Scientist: The target is the HicB-like antitoxin of toxin-antitoxin system domain-containing protein from Candidatus Roizmanbacteria.

Target sequence: MKTIITNYQVIIKRDKRTGTDKSAYSSYVPELEISTDGETVEETITNTKKLIKFHLESLLDEGEDIPETTNESFIFDTQIKLQTNKPVRYA

Starting minibinder: SLKNLLKKLVREVYKKMSKSKDLKKNVNEAVDEFLEEYPDEEDREKFIEGLKDWIEELENSEDKKYADPIIDVLKNILEVFEEKINQ

Predicted complex (target, then binder):
Amino acid sequence: MKTIITNYQVIIKRDKRTGTDKSAYSSYVPELEISTDGETVEETITNTKKLIKFHLESLLDEGEDIPETTNESFIFDTQIKLQTNKPVRYA
Amino acid sequence: SLKNLLKKLVREVYKKMSKSKDLKKNVNEAVDEFLEEYPDEEDREKFIEGLKDWIEELENSEDKKYADPIIDVLKNILEVFEEKINQ
């Protein structure tokens, strides 16, 4: 029996997607490529931690490798200027 | 093991959630892909019973923090399994 401590990045966004009646938050874990959600940021964080733990334990039970994290990432917003005479529609 | 296969199915649902937030659609797609690998009806009956047992285990667990979001996914998987088998 051994204890491991791992770290994965989690991105949380306000998410109002097709098929939901509520404003909700979603999470994305890039290194694992998984996602879940919650009604609040706090709930979403809690659900994501539970999901990550389940995911990793399931991989270990299968004898599979746990994806490595590099702890090297950068996040920034870009500003893009477009000039158009076409209609602009957002999805 | 049976439970390990079901855990893999749950992982696949959560991977599909990264591309679409439509839980029912994601569960349907994941179950379709899963059943293609297991066409034997006896295996399908075992999976349904395994899902029911797992849900009951989690619902009776004192550690609700660990289990809550997974139960909802499991119930959706079970519902879809039963729909596709009873077509």
């Amino acid at each position: 029996m051994k204890t491991i401590i791992t770290n994965y990045q989690v991105i949380i966004k306000r998410d109002k997607r097709t098929g939901t009646d509520k404003s909700a938050y979603s999470s994305y874990v890039p290194e694992l490529e998984i996602s879940t959600d919650g009604e609040t940021v706090e709930e979403t964080i809690t659900n994501t931690k539970k999901l990550i733990k389940f995911h990793l334990e399931s991989l270990l039970d299968e004898g599979e490798d746990i994806p490595e994290t590099t702890n090297e990432s950068f996040i920034f917003d870009t500003q893009i200027k477009l000039q158009t005479n076409k209609p602009v529609r957002y999805a | 093991s049976l439970k390990n296969l079901l855990k893999k199915l749950v992982r696949e649902v959560y991977k599909k959630m990264s591309k679409s937030k439509d839980l029912k659609k994601n569960v349907n797609e994941a179950v379709d892909e899963f059943l293609e690998e297991y066409p034997d009806e006896e295996d399908r009956e075992k999976f349904i019973e395994g899902l029911k047992d797992w849900i009951e285990e989690l619902e009776n667990s004192e550690d609700k923090k660990y289990a809550d979001p997974i139960i909802d996914v499991l119930k959706n998987i079970l519902e879809v399994f039963e729909e596709k088998i009873n077509q």

Colleague: Every structure and outcome here is a computed prediction, and none is a binding measurement.

Scientist: What does R11F+S18E+K64Y do to the binder?

Colleague: It is predicted to be harmful, and the variant has no reliable placement on the target. In the starting design, R11 on the binder's first helix lies against target H55 and hydrogen-bonds to S58, which phenylalanine's side chain cannot do. S18E puts a charge beside target Y28 and I34, while binder K64 has no lasting contact to lose. Any of these mutations could contribute.

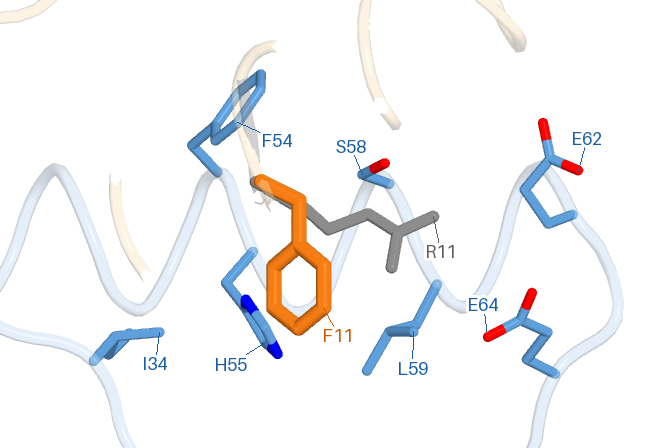
R11F laid onto the earlier pose near target F54, H55 and S58, with the old side chain gray, the new one orange and target residues blue. In every panel, a dashed line is a polar contact in that particular model; the text counts only contacts that most of the models share.

Scientist: And R11H+K15S?

Colleague: The prediction is again harmful, with no dependable pose. Binder K15 only grazes target E33, I34 and H55, so I suspect position 11, where histidine lacks arginine's reach and steady positive charge.

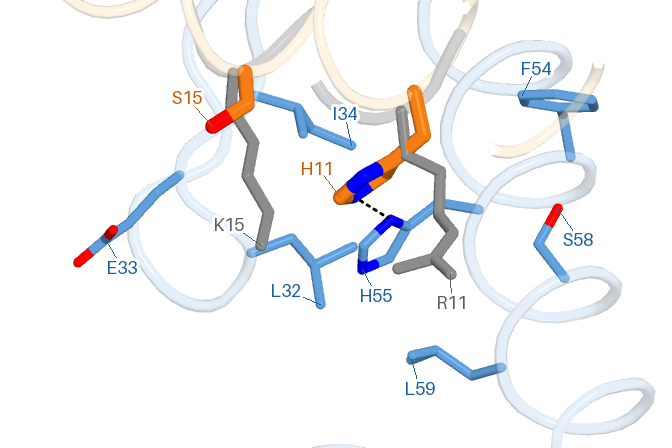
R11H and K15S near target E33, I34, H55 and S58.

Scientist: What about Y14F+Y66D?

Colleague: That pair is predicted to be very helpful and becomes the best design so far. Like tyrosine, F14 nestles against target I34, T36 and L51, with a backbone hydrogen bond to S35. Dropping the hydroxyl may suit this largely nonpolar patch, though binder loop residue 66 also changes, losing its faint touch on target K50. Binder R11 gains contact with target F54, and binder K21 trades target R17 for a salt bridge with D15.

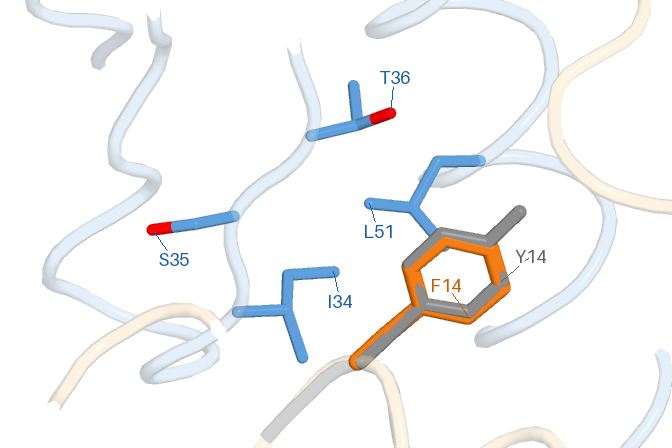
Y14F beside target I34, S35, T36 and L51.

Scientist: How does K8R+S18T fare on top of that?

Colleague: It is predicted to be helpful, so both mutations carry forward. Binder K8 has no stable contact, whereas R8 forms a salt bridge with target E62, as binder R11 now does too. T18 gives up serine's hydrogen bond to the target's E33 backbone but adds S35 to its contacts with Y28 and I34, perhaps through its extra methyl group. Binder K21 shifts from target D15 to S26 and S35.

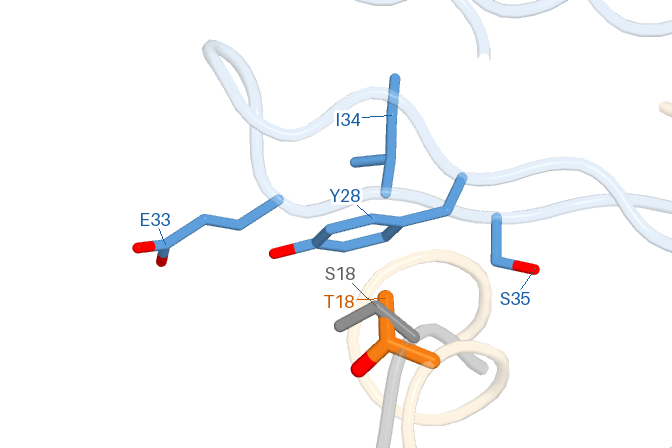
S18T beside target Y28, E33, I34 and S35.

Scientist: What happens with N4R+R8H?

Colleague: This variant is predicted to be very harmful. Binder residue 4 goes from touching target E62 to forming a salt bridge with it, while residue 8 exchanges its own bridge for a hydrogen bond. Binder K7 also loses contact with target S58. These modest shifts don't explain so large a drop.

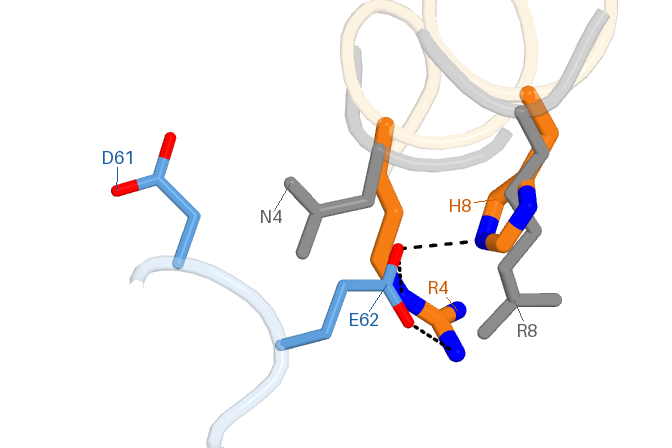
N4R and R8H near target D61 and E62.

Scientist: And N4L+R11Y+F14L?

Colleague: Very harmful is the prediction, and the binder's position becomes uncertain. L4 puts a nonpolar group by target E62, Y11 cannot make arginine's salt bridge to that residue, and L14 removes the flat ring from the I34 and L51 patch. Their effects can't be separated.

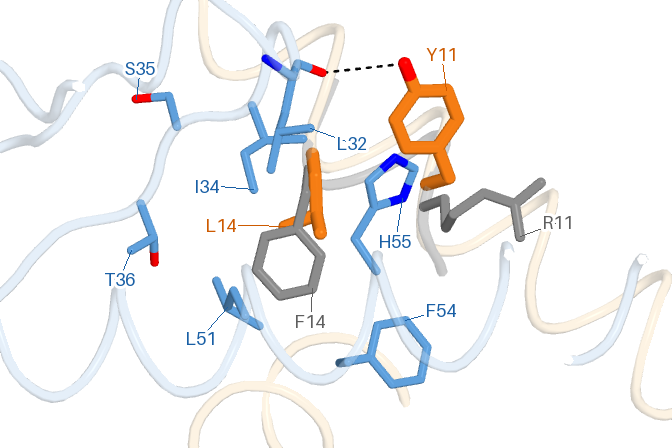
R11Y and F14L near target I34, T36, L51, F54 and H55.

Scientist: What does R11H+D68I give?

Colleague: It is predicted to be very harmful, with no trustworthy pose. D68, on the binder's fourth helix, only brushes target K50, whereas R11 contacts F54, H55, S58 and E62. Both variants with H11 lose the pose, which points toward the arginine without isolating it.

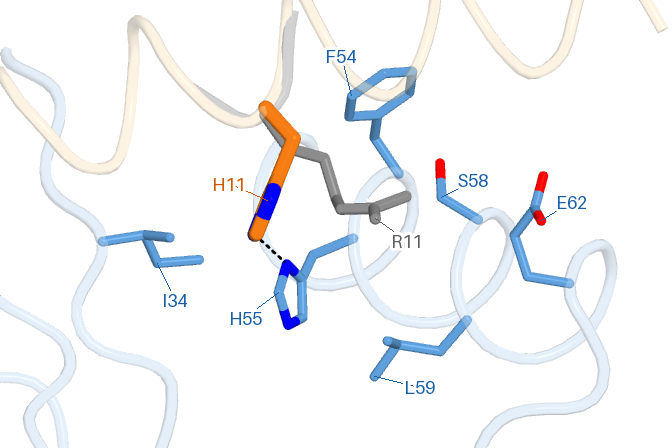
R11H near target F54, H55, S58 and E62.

Scientist: How about K7F+K21R?

Colleague: That is predicted to be harmless but no gain, so the best design so far stays. F7 keeps lysine's contacts with target F54 and S58 but loses the salt bridge to D61. In the binder's loop, R21 leaves target S26, keeps the hydrogen bond to S35, and adds a salt bridge to D37 and bonds to the target backbone at T18 and T36. Gains and losses may cancel.

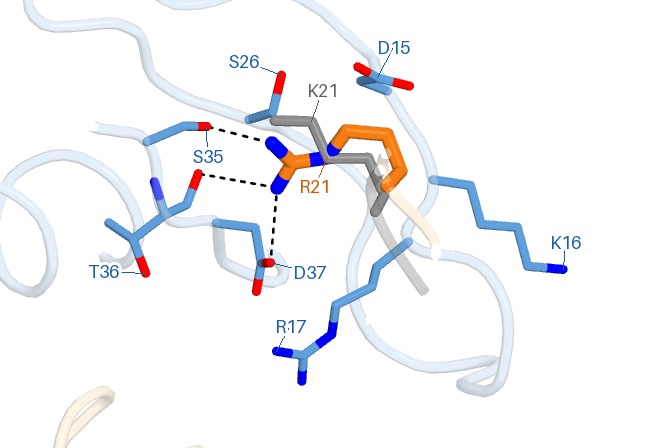
K21R among target D15, S26, S35, T36 and D37.

Scientist: And R8Q+F14T?

Colleague: The pair is predicted to be very harmful. Q8 hydrogen-bonds to target E62 in place of the salt bridge. T14 keeps the backbone bond to target S35 and touches I34 and L51, but loses T36. Binder I70 also loses target L51, and binder R11 loses F54. Threonine may be too small to fill the ring's space.

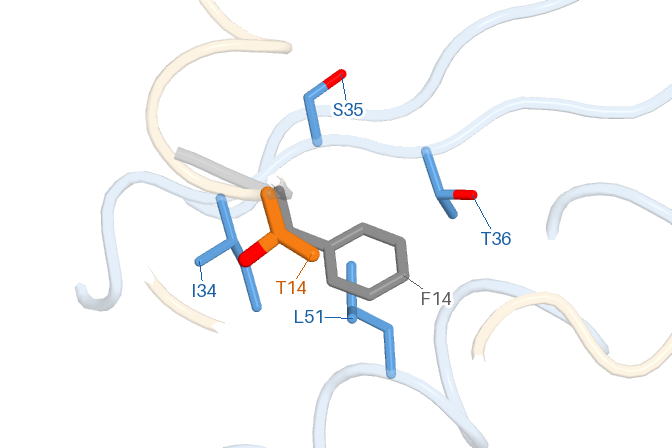
F14T beside target I34, S35, T36 and L51.

Scientist: What of R8A+F14Y+W54R?

Colleague: This too is predicted to be very harmful, leaving no clear binding mode. A8 cannot form a salt bridge to target E62, and Y14 restores the hydroxyl. On the binder's third helix, W54R replaces an aromatic partner of target F54 with a charge. The starting design holds a pose with Y14, so tyrosine alone probably isn't why it is lost.

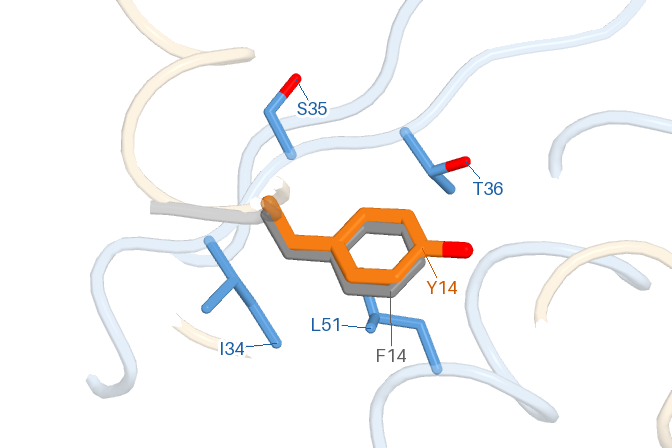
F14Y near target I34, S35, T36 and L51.

Scientist: How does N4E+R8E+R11K come out?

Colleague: Very harmful, by prediction, and no pose is well supported. Binder positions 4, 8 and 11 all face target E62, so the new glutamates probably repel it. K11 stays positive but lacks arginine's broad hydrogen-bonding head.

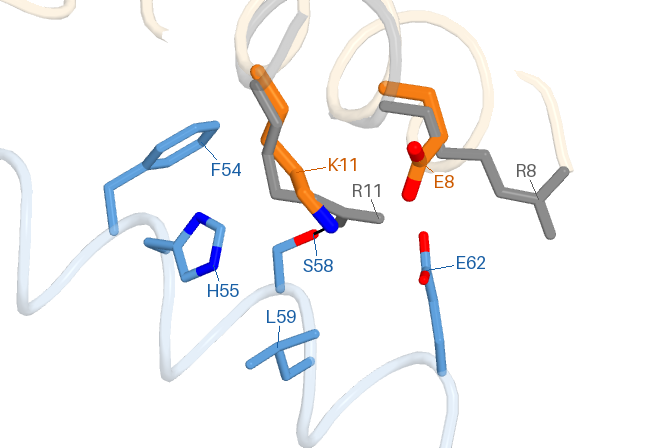
R11K and R8E near target H55, S58 and E62.

Scientist: And D66Y+A67G+P69R?

Colleague: These are predicted to be helpful and give a new best design so far. Binder D66 merely skims target K50, while the restored tyrosine rests against K53 and F54 and hydrogen-bonds to E57. Binder K65 gains a salt bridge to E57 too. G67 loses alanine's contact with target E43, and R69 trades proline's contacts with N47 and K50 for a salt bridge to D37. Glycine and the loss of proline may let the loop settle differently, since Y66 hardly reaches the target in the starting design.

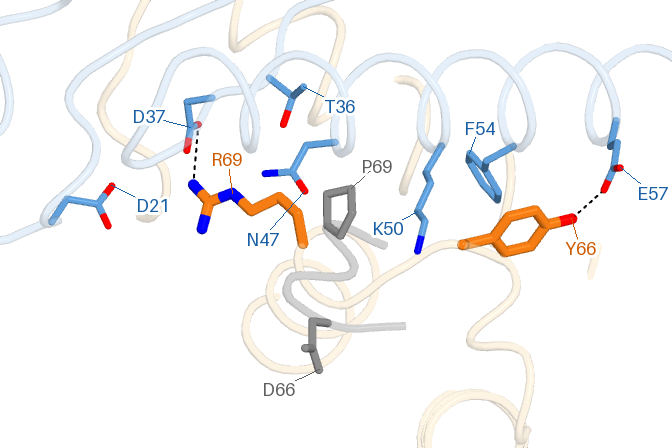
P69R and D66Y near target D37, N47, K50, F54 and E57.

Scientist: What does F14K+Y66F do?

Colleague: It is predicted to be very harmful. K14 keeps the backbone bond to target S35 and hydrogen-bonds to T36, but brings a charge beside nonpolar I34 and L51, which is probably costly. F66 still meets target F54 but loses K53 and, lacking a hydroxyl, the bond to E57.

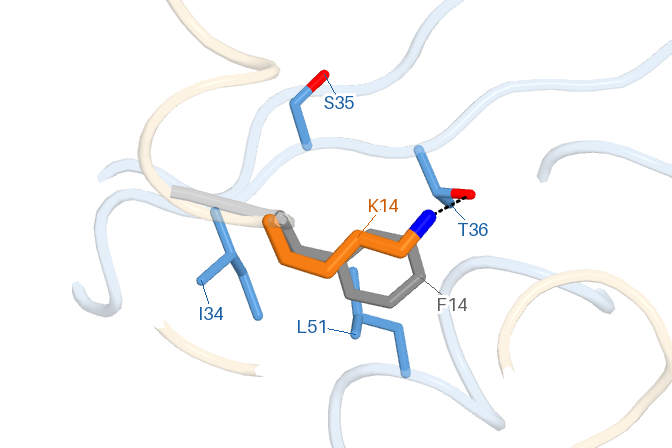
F14K beside target I34, S35, T36 and L51.

Scientist: And N4S+R8V?

Colleague: The prediction is harmless, with no real change, and the mutations aren't kept. S4 makes only glancing contact with target D61 and E62, and V8 touches E62 without a salt bridge. Binder R11 moves its bridge from target E62 to E64 and gains contact with L59. So R8's bridge seems dispensable here, and its loss may not explain the earlier drops.

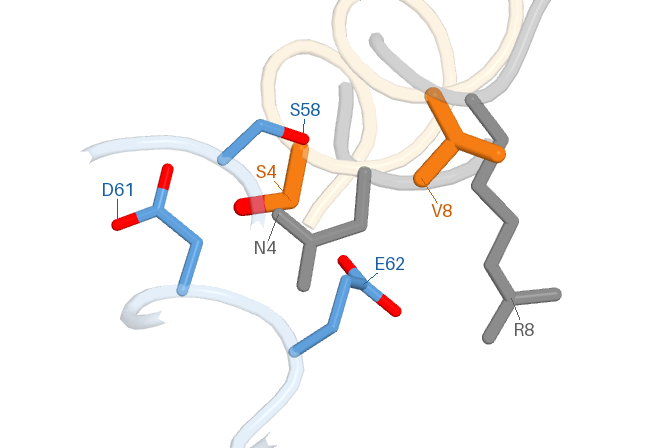
R8V and N4S near target S58, D61 and E62.

Scientist: What about K7L+Y66R+I70L?

Colleague: That variant is predicted to be very harmful and has no reliable placement. The original binder residues all touch target F54, so that site is disturbed from several sides. L7 also cannot form a salt bridge to target D61, though the variant with F7 tolerates that loss.

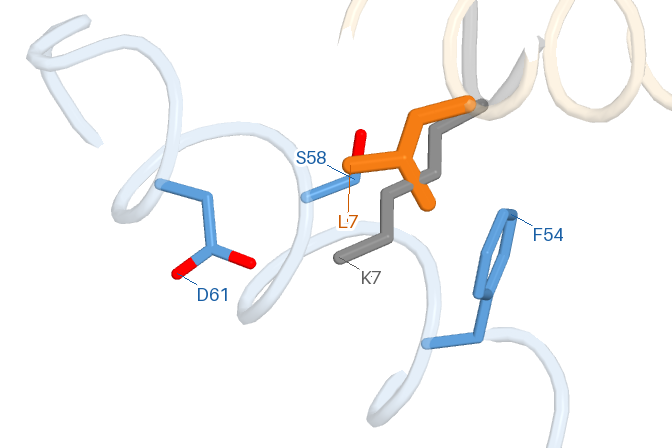
K7L near target F54, S58 and D61.

Scientist: And K7L+F14H+G67M?

Colleague: It is predicted to be very harmful, again without a dependable pose. L7 removes the charge beside target D61, H14 puts a smaller, polar ring by I34 and L51, and M67 may restrict the binder's loop near target K50. None can be singled out.

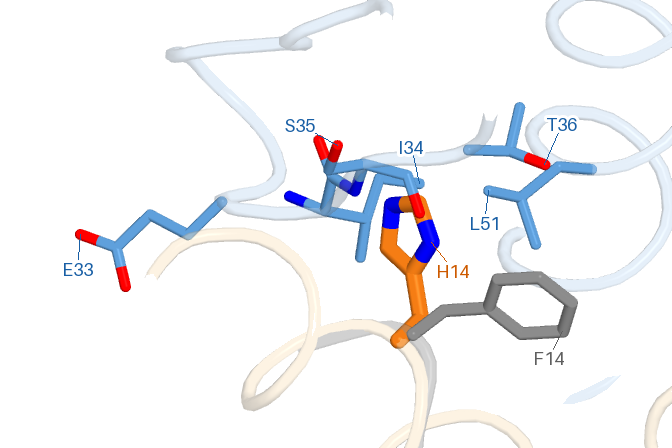
F14H laid onto the earlier pose near target I34, S35, T36 and L51.

Scientist: Which design is best overall?

Colleague: The one carrying K8R+Y14F+S18T+A67G+P69R, with Y66 restored. It is predicted to be far better than the start, and its interface is modelled with confidence.

Final sequence: SLKNLLKRLVREVFKKMTKSKDLKKNVNEAVDEFLEEYPDEEDREKFIEGLKDWIEELENSEDKKYGDRIIDVLKNILEVFEEKINQ

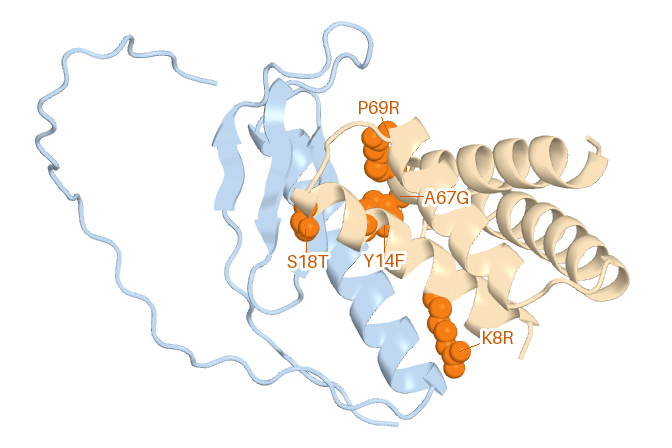
The whole final complex, with the target pale blue, the binder pale orange and side chains that differ from the start as orange spheres.

Scientist: So what does this target want from a binder?

Colleague: The predictions favor phenylalanine at binder position 14, against target I34, T36 and L51, and arginine at 11, against H55, S58 and E62. Once these are in place, every variant replacing either does worse, though always alongside other mutations. They also favor surrounding target F54 with nonpolar and aromatic groups from binder V10, W54, Y66 and I70, and placing a small side chain such as threonine at 18 by target Y28 and I34.

Around the rim, the best design pairs binder K7, R8, K65 and R69 with target D61, E62, E57 and D37, respectively, although the bridges from 7 and 8 can be spared in some settings. The predictions argue against acidic residues facing E62, smaller or polar residues at 14, and disturbing several partners of F54 at once.